# A minibinder for a Flavobacteriaceae endonuclease domain-containing protein

Target sequence: MKIHNYKTLEAKRKALRRNGTAAESVLWKSLQKRKLKGRKFRRQHSILYFIVDFYCPQEQLIIELDGAYHSDLVQHNYDLERTKILERLGFKLIRFENKLVFEDIETVLNQIISKFQ

Starting binder, 77 residues: MSEREIEKLAAIMKIVSRVQVATFDGGPPAAMRSIAAEIRSAMENLGVTEEEIVEAGKLTDDEDDLKLLDEILELVQ

The target is an endonuclease domain-containing protein from Flavobacteriaceae, possibly just one domain of it. Its site combines a basic cluster (R34, K40, R42), a middle stretch (H45, Y55, P57, Q58, Q60) and a hydrophobic patch (L48, Y49, L89, F91) bordered by R88. The binder meets it mainly with helix 1, joined by helix 3, the following loop and helix 4.

All structures and outcomes here are computed, and none has been tested in the laboratory. Each design makes replacements in the template, meaning the best binder so far, and is compared with it.

## Along the binder's first helix

The binder's K14 grazes target Q60, and D25 forms a salt bridge with target R34. Where does K14L/D25W land relative to the template? Far below it in predicted binding, with no reliable pose. Two charged side chains become hydrophobic at once, so their effects cannot be separated.

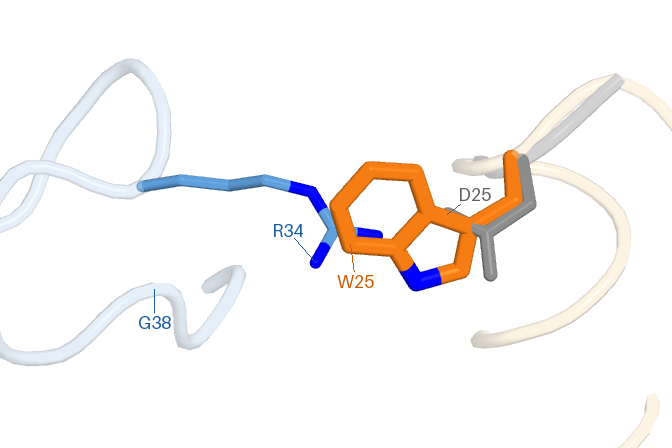
D25W laid onto the template's pose near R34 and G38, with the old side chain gray, the new one orange and target residues blue. These views use one predicted model apiece and draw its polar contacts as dashes; some don't hold up in repeat predictions, and the text doesn't count them.

How would you describe the impact of D25E, which lengthens the acid paired with target R34? Negative, most likely, and the binder's placement becomes uncertain. The charge is unchanged, so side-chain length may matter here.

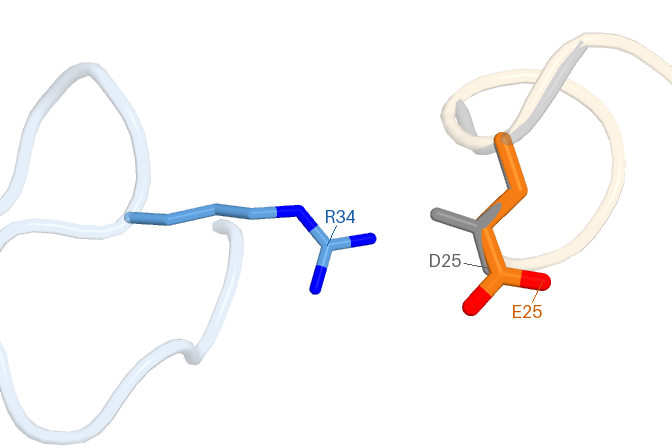
D25E laid onto the template's pose beside target R34.

The binder's M1 has no lasting target contact, while I6 rests against target R88. Would M1Y/I6D likely compromise the binder's hold? Yes, severely, and no convincing pose emerges. Aspartate complements arginine in charge but may be too short to pack against it, though M1Y could also contribute.

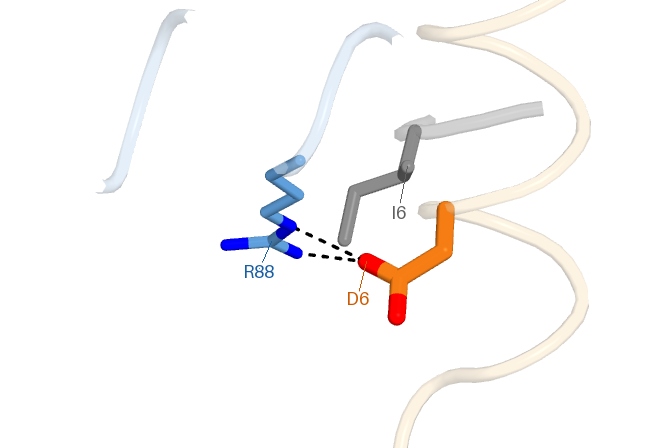
I6D beside target R88.

The binder's S17 hydrogen-bonds to target Y55 and lies against Q60. Is predicted binding diminished in S17A? Yes, and the complex is no longer modelled with confidence. Alanine lacks the hydroxyl, which suggests that the bond to Y55 is useful.

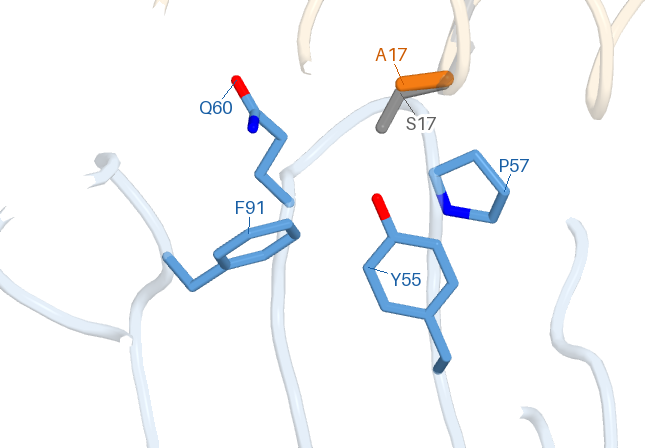
S17A among target Y55, P57, Q60 and F91.

The binder's L9 touches target L48 and L89, and M13 touches L48 and F91. True or false: L9V/M13F strengthens predicted binding? False; it gets much weaker, with no dependable pose. Both replacements stay hydrophobic, so shape may be the problem: valine is shorter, and phenylalanine is more rigid.

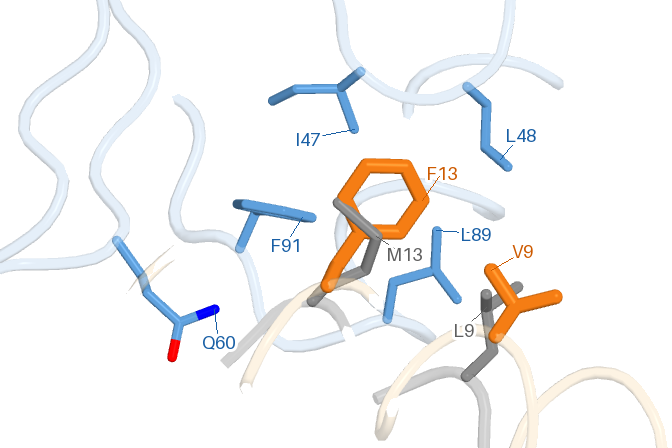
L9V/M13F facing target L48, L89 and F91.

Does K14Y, replacing the lysine that skims target Q60, bind more tightly than the template? No; predicted binding is far weaker and the placement is unclear. So light a contact does not explain so large a loss.

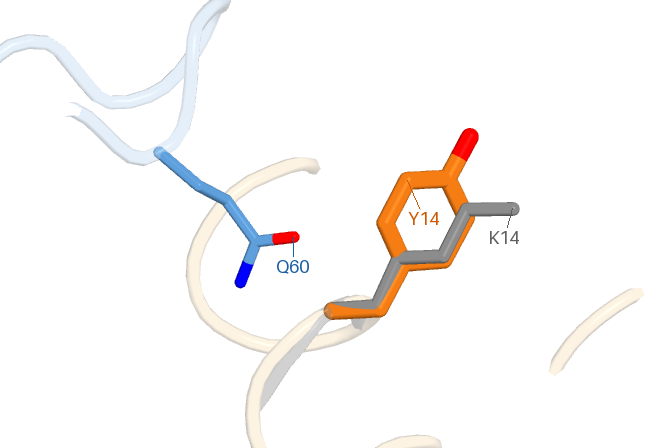
K14Y laid onto the template's pose near target Q60.

Where does I6Q/K14Q land, with glutamines replacing the residues that lean on target R88 and brush Q60? Far below the template in the prediction, without a trustworthy pose. The cost of K14Y makes the missing lysine a suspect, but neither replacement is isolated.

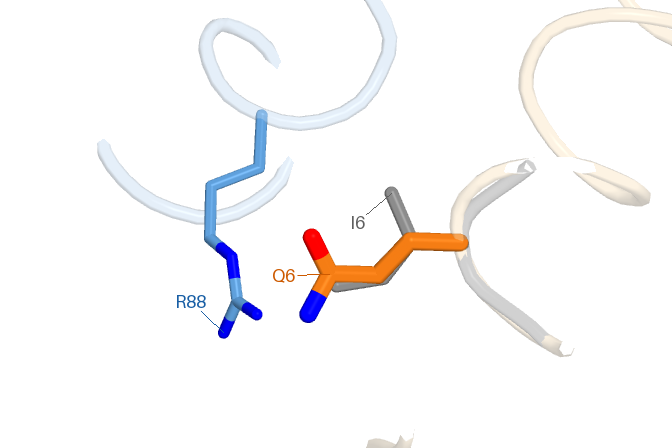
I6Q laid onto the template's pose beside target R88.

## Near the target's R42 and across the middle of the site

The binder's T23 makes no steady contact with the target. How would you describe the impact of T23S on binding? Negative, most likely, with the pose left in doubt. The contacts offer no explanation, though threonine's methyl group might support the binder's own packing.

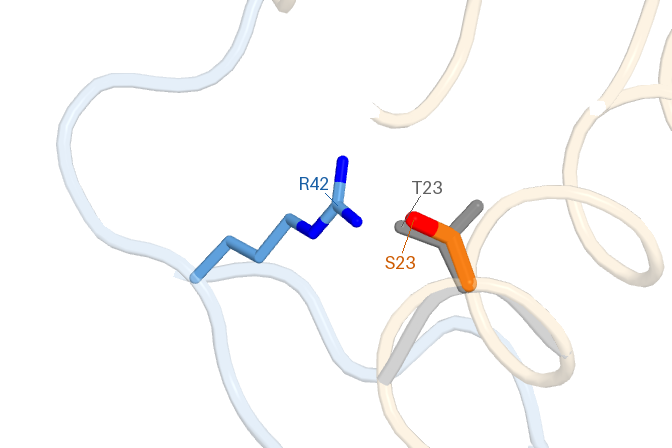
T23S laid onto the template's pose near target R42.

Would T23N, putting an amide at that same noncontacting position, likely compromise the hold? Yes, it probably would, and the pose is again unresolved. Asparagine generally suits helices poorly, so the cause may lie within the binder.

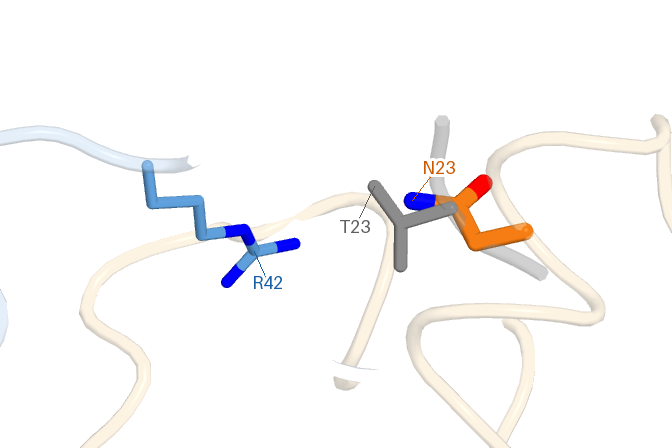
T23N near target R42.

The binder's L59, in helix 3, sits against target L48 and Y49, while K14 only just reaches Q60. Is predicted binding diminished in K14M/L59I? Yes, greatly, and no firm placement is found. Isoleucine branches closer to the backbone and may fit less well, but losing the lysine could be enough.

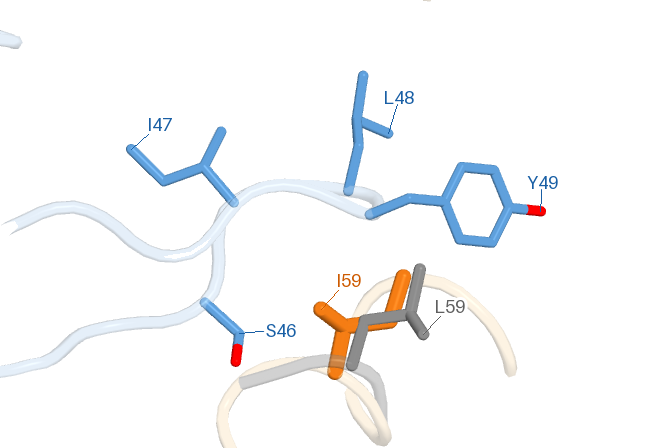
L59I laid onto the template's pose beside target S46, I47, L48 and Y49.

True or false: S17L, replacing the serine that bonds to target Y55 and touches Q60, strengthens predicted binding? False; it becomes much weaker, and the pose is unreliable. Leucine loses the hydroxyl and adds bulk, so crowding may explain why it fares worse than alanine.

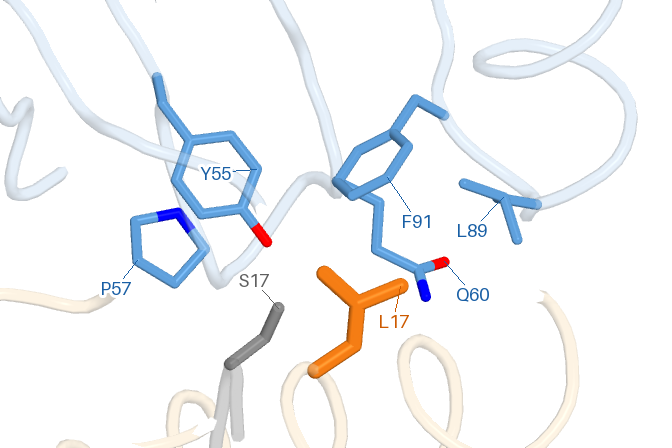
S17L surrounded by target Y55, P57, Q60, L89 and F91.

The binder's Q20 hydrogen-bonds to target H45 and packs against R42 and P57, while F24 lies on R34 and K40. Does Q20K/F24Y bind more tightly than the template? No; modelled binding is far weaker, with no credible pose. A lysine beside target R42 could be repelled, although the tyrosine may share the blame.

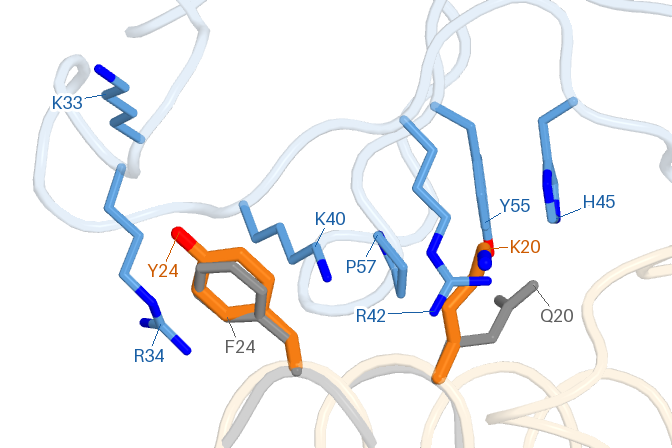
Q20K/F24Y laid onto the template's pose near target R34, K40, R42, H45 and P57.

Where does I6W land, with a large ring replacing the isoleucine against target R88? Below the template in predicted binding, and its position on the target is uncertain. Tryptophan can stack on arginine, but it may be too bulky here.

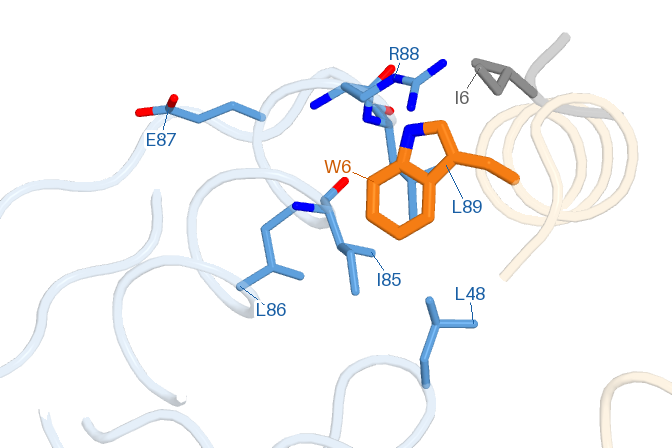
I6W laid onto the template's pose near target L48, R88 and L89.

## The target's basic cluster

How would you describe the impact of F24L, replacing the ring that rests on target R34 and K40? Negligible, most likely, so the template stays. Leucine keeps the contact with K40 and loses that with R34, suggesting that the ring itself adds little.

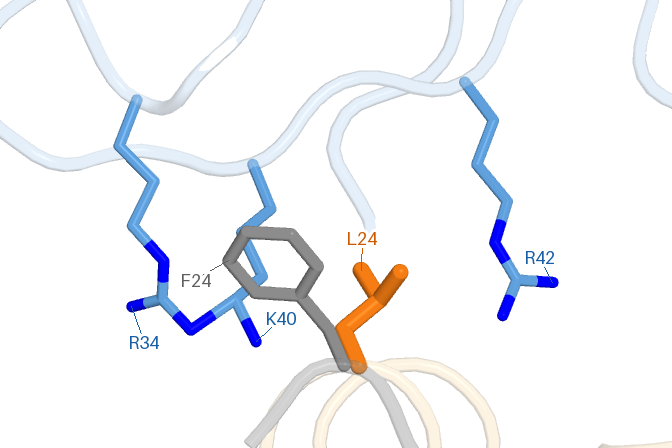
F24L beside target R34, K40 and R42.

Would F24E, putting an acid in place of that ring on target R34 and K40, likely compromise the hold? Unlikely; the hold would probably tighten a great deal. E24 still packs against K40, adds a salt bridge with R42 and makes a backbone hydrogen bond with R34. A negative charge seems to suit this basic cluster much better than a hydrophobic group. This design becomes the template.

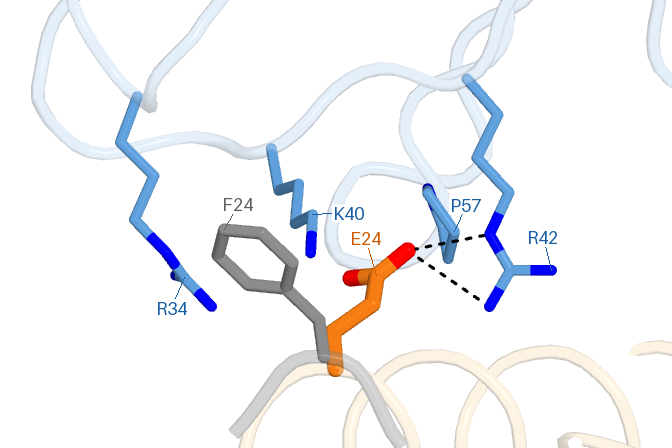
F24E among target R34, K40, R42 and P57.

The binder's D25 pairs with target R34, and D61, in a loop, has no steady contact. Is predicted binding diminished in D25N/D61L? No; it is enhanced. N25 only grazes R34 and L61 makes no lasting contact, but the binder's T60 gains a backbone hydrogen bond with target H45 and a bond to the backbone of L48. L61 may help settle its neighbor, though neither replacement is tested alone. Both join E24 in the template.

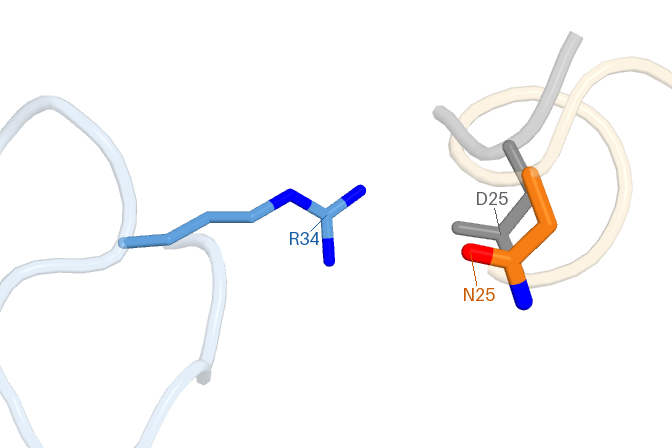
D25N beside target R34.

## The target's hydrophobic patch and its borders

The binder's M13 packs against target L48 and F91, while Q20 bonds to H45 and touches R42 and P57. True or false: M13Y/Q20H strengthens predicted binding? False; it gets much weaker. Y13 touches target I47 and F91 and bonds to the L48 backbone, while H20 bonds to R42 and stays against P57.

The pose shifts, however. The binder's S17 trades target Y55 for the P57 backbone, V21 leaves P57, and E24 loses its backbone bond with R34. New contacts from binder T60 to H45 and D62 to K40 apparently do not compensate. Either ring could be pushing helix 1 out of place.

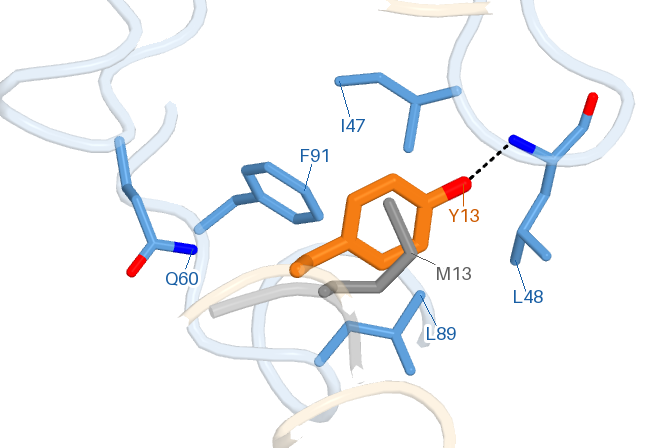
M13Y near target I47, L48, L89 and F91.

Does I6E, replacing the isoleucine on target R88, bind more tightly than the template? No; predicted binding is essentially unchanged, and the template stays. E6 packs against R88 and forms a salt bridge with it, but the binder's E3 loses its own bridge to that arginine. One acid seems simply to substitute for the other.

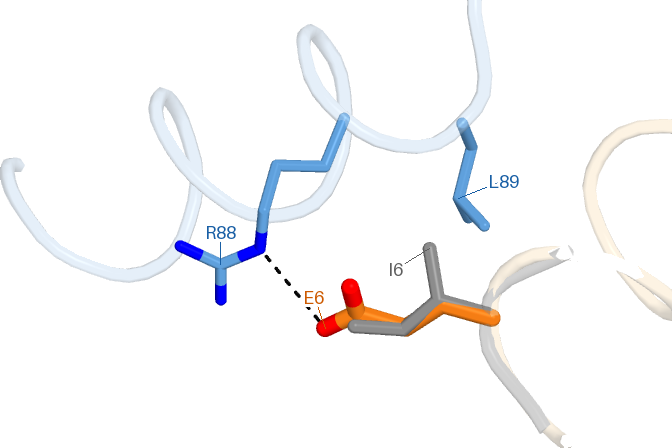
I6E beside target R88 and L89.

The binder's M13 covers target L48 and F91, and L59 covers L48 and Y49. Where does M13N/L59V land relative to the template? Far below it in predicted binding. N13 retains only F91, V59 retains only L48, and the binder's L9 loses L48. Binder T60 gives up its bonds with target H45 and L48, instead packing on H45 and bonding to the S46 backbone. The shorter side chains probably leave the patch poorly covered, though their separate costs are unknown.

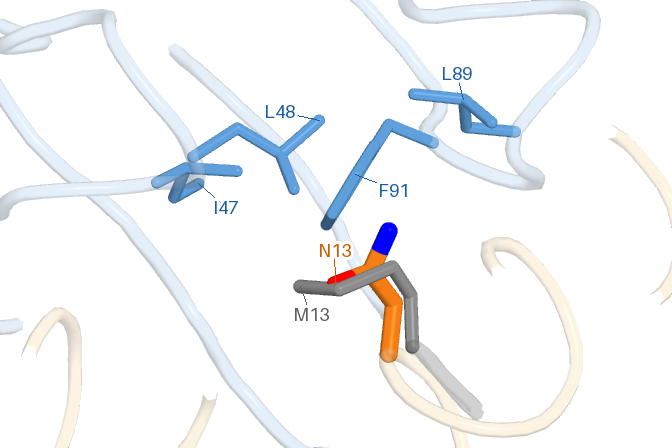
M13N near target I47, L48, L89 and F91.

## The whole interface

The best design overall is F24E/D25N/D61L. It is predicted to bind far better than the starting binder, and its interface is modelled with confidence.

Final sequence: MSEREIEKLAAIMKIVSRVQVATENGGPPAAMRSIAAEIRSAMENLGVTEEEIVEAGKLTLDEDDLKLLDEILELVQ

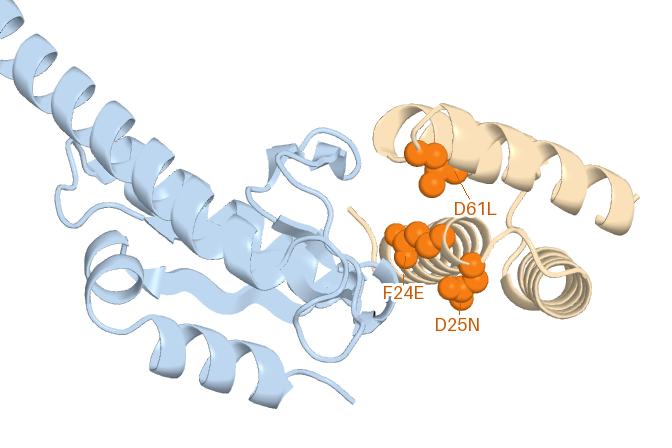
The final complex, with the target pale blue, the binder pale orange and the side chains that differ from the start as orange spheres.

What does this target want from a binder? Above all, the predictions favor glutamate at binder position 24, facing target R34, K40 and R42, where binder D62 and D65 also pair with R42. With E24 present, they favor N25 and L61 together, so the salt bridge from position 25 appears dispensable.

In the middle, they favor a small hydroxyl side chain at binder position 17 for target Y55, with Q20 and T60 bonding to H45 and V21 against P57 and Q58. Over the hydrophobic patch, they favor keeping binder L9, A10, M13 and L59, although the replacements tried there all came in pairs. Beside target R88, isoleucine and glutamate serve about equally at position 6.

The predictions argue against bulk at binder positions 6 and 17, a longer acid at 25, and designs that shorten the side chains on the patch or put a ring at 13. They also favor leaving K14 and T23 in place, even though these residues make little or no contact with the target.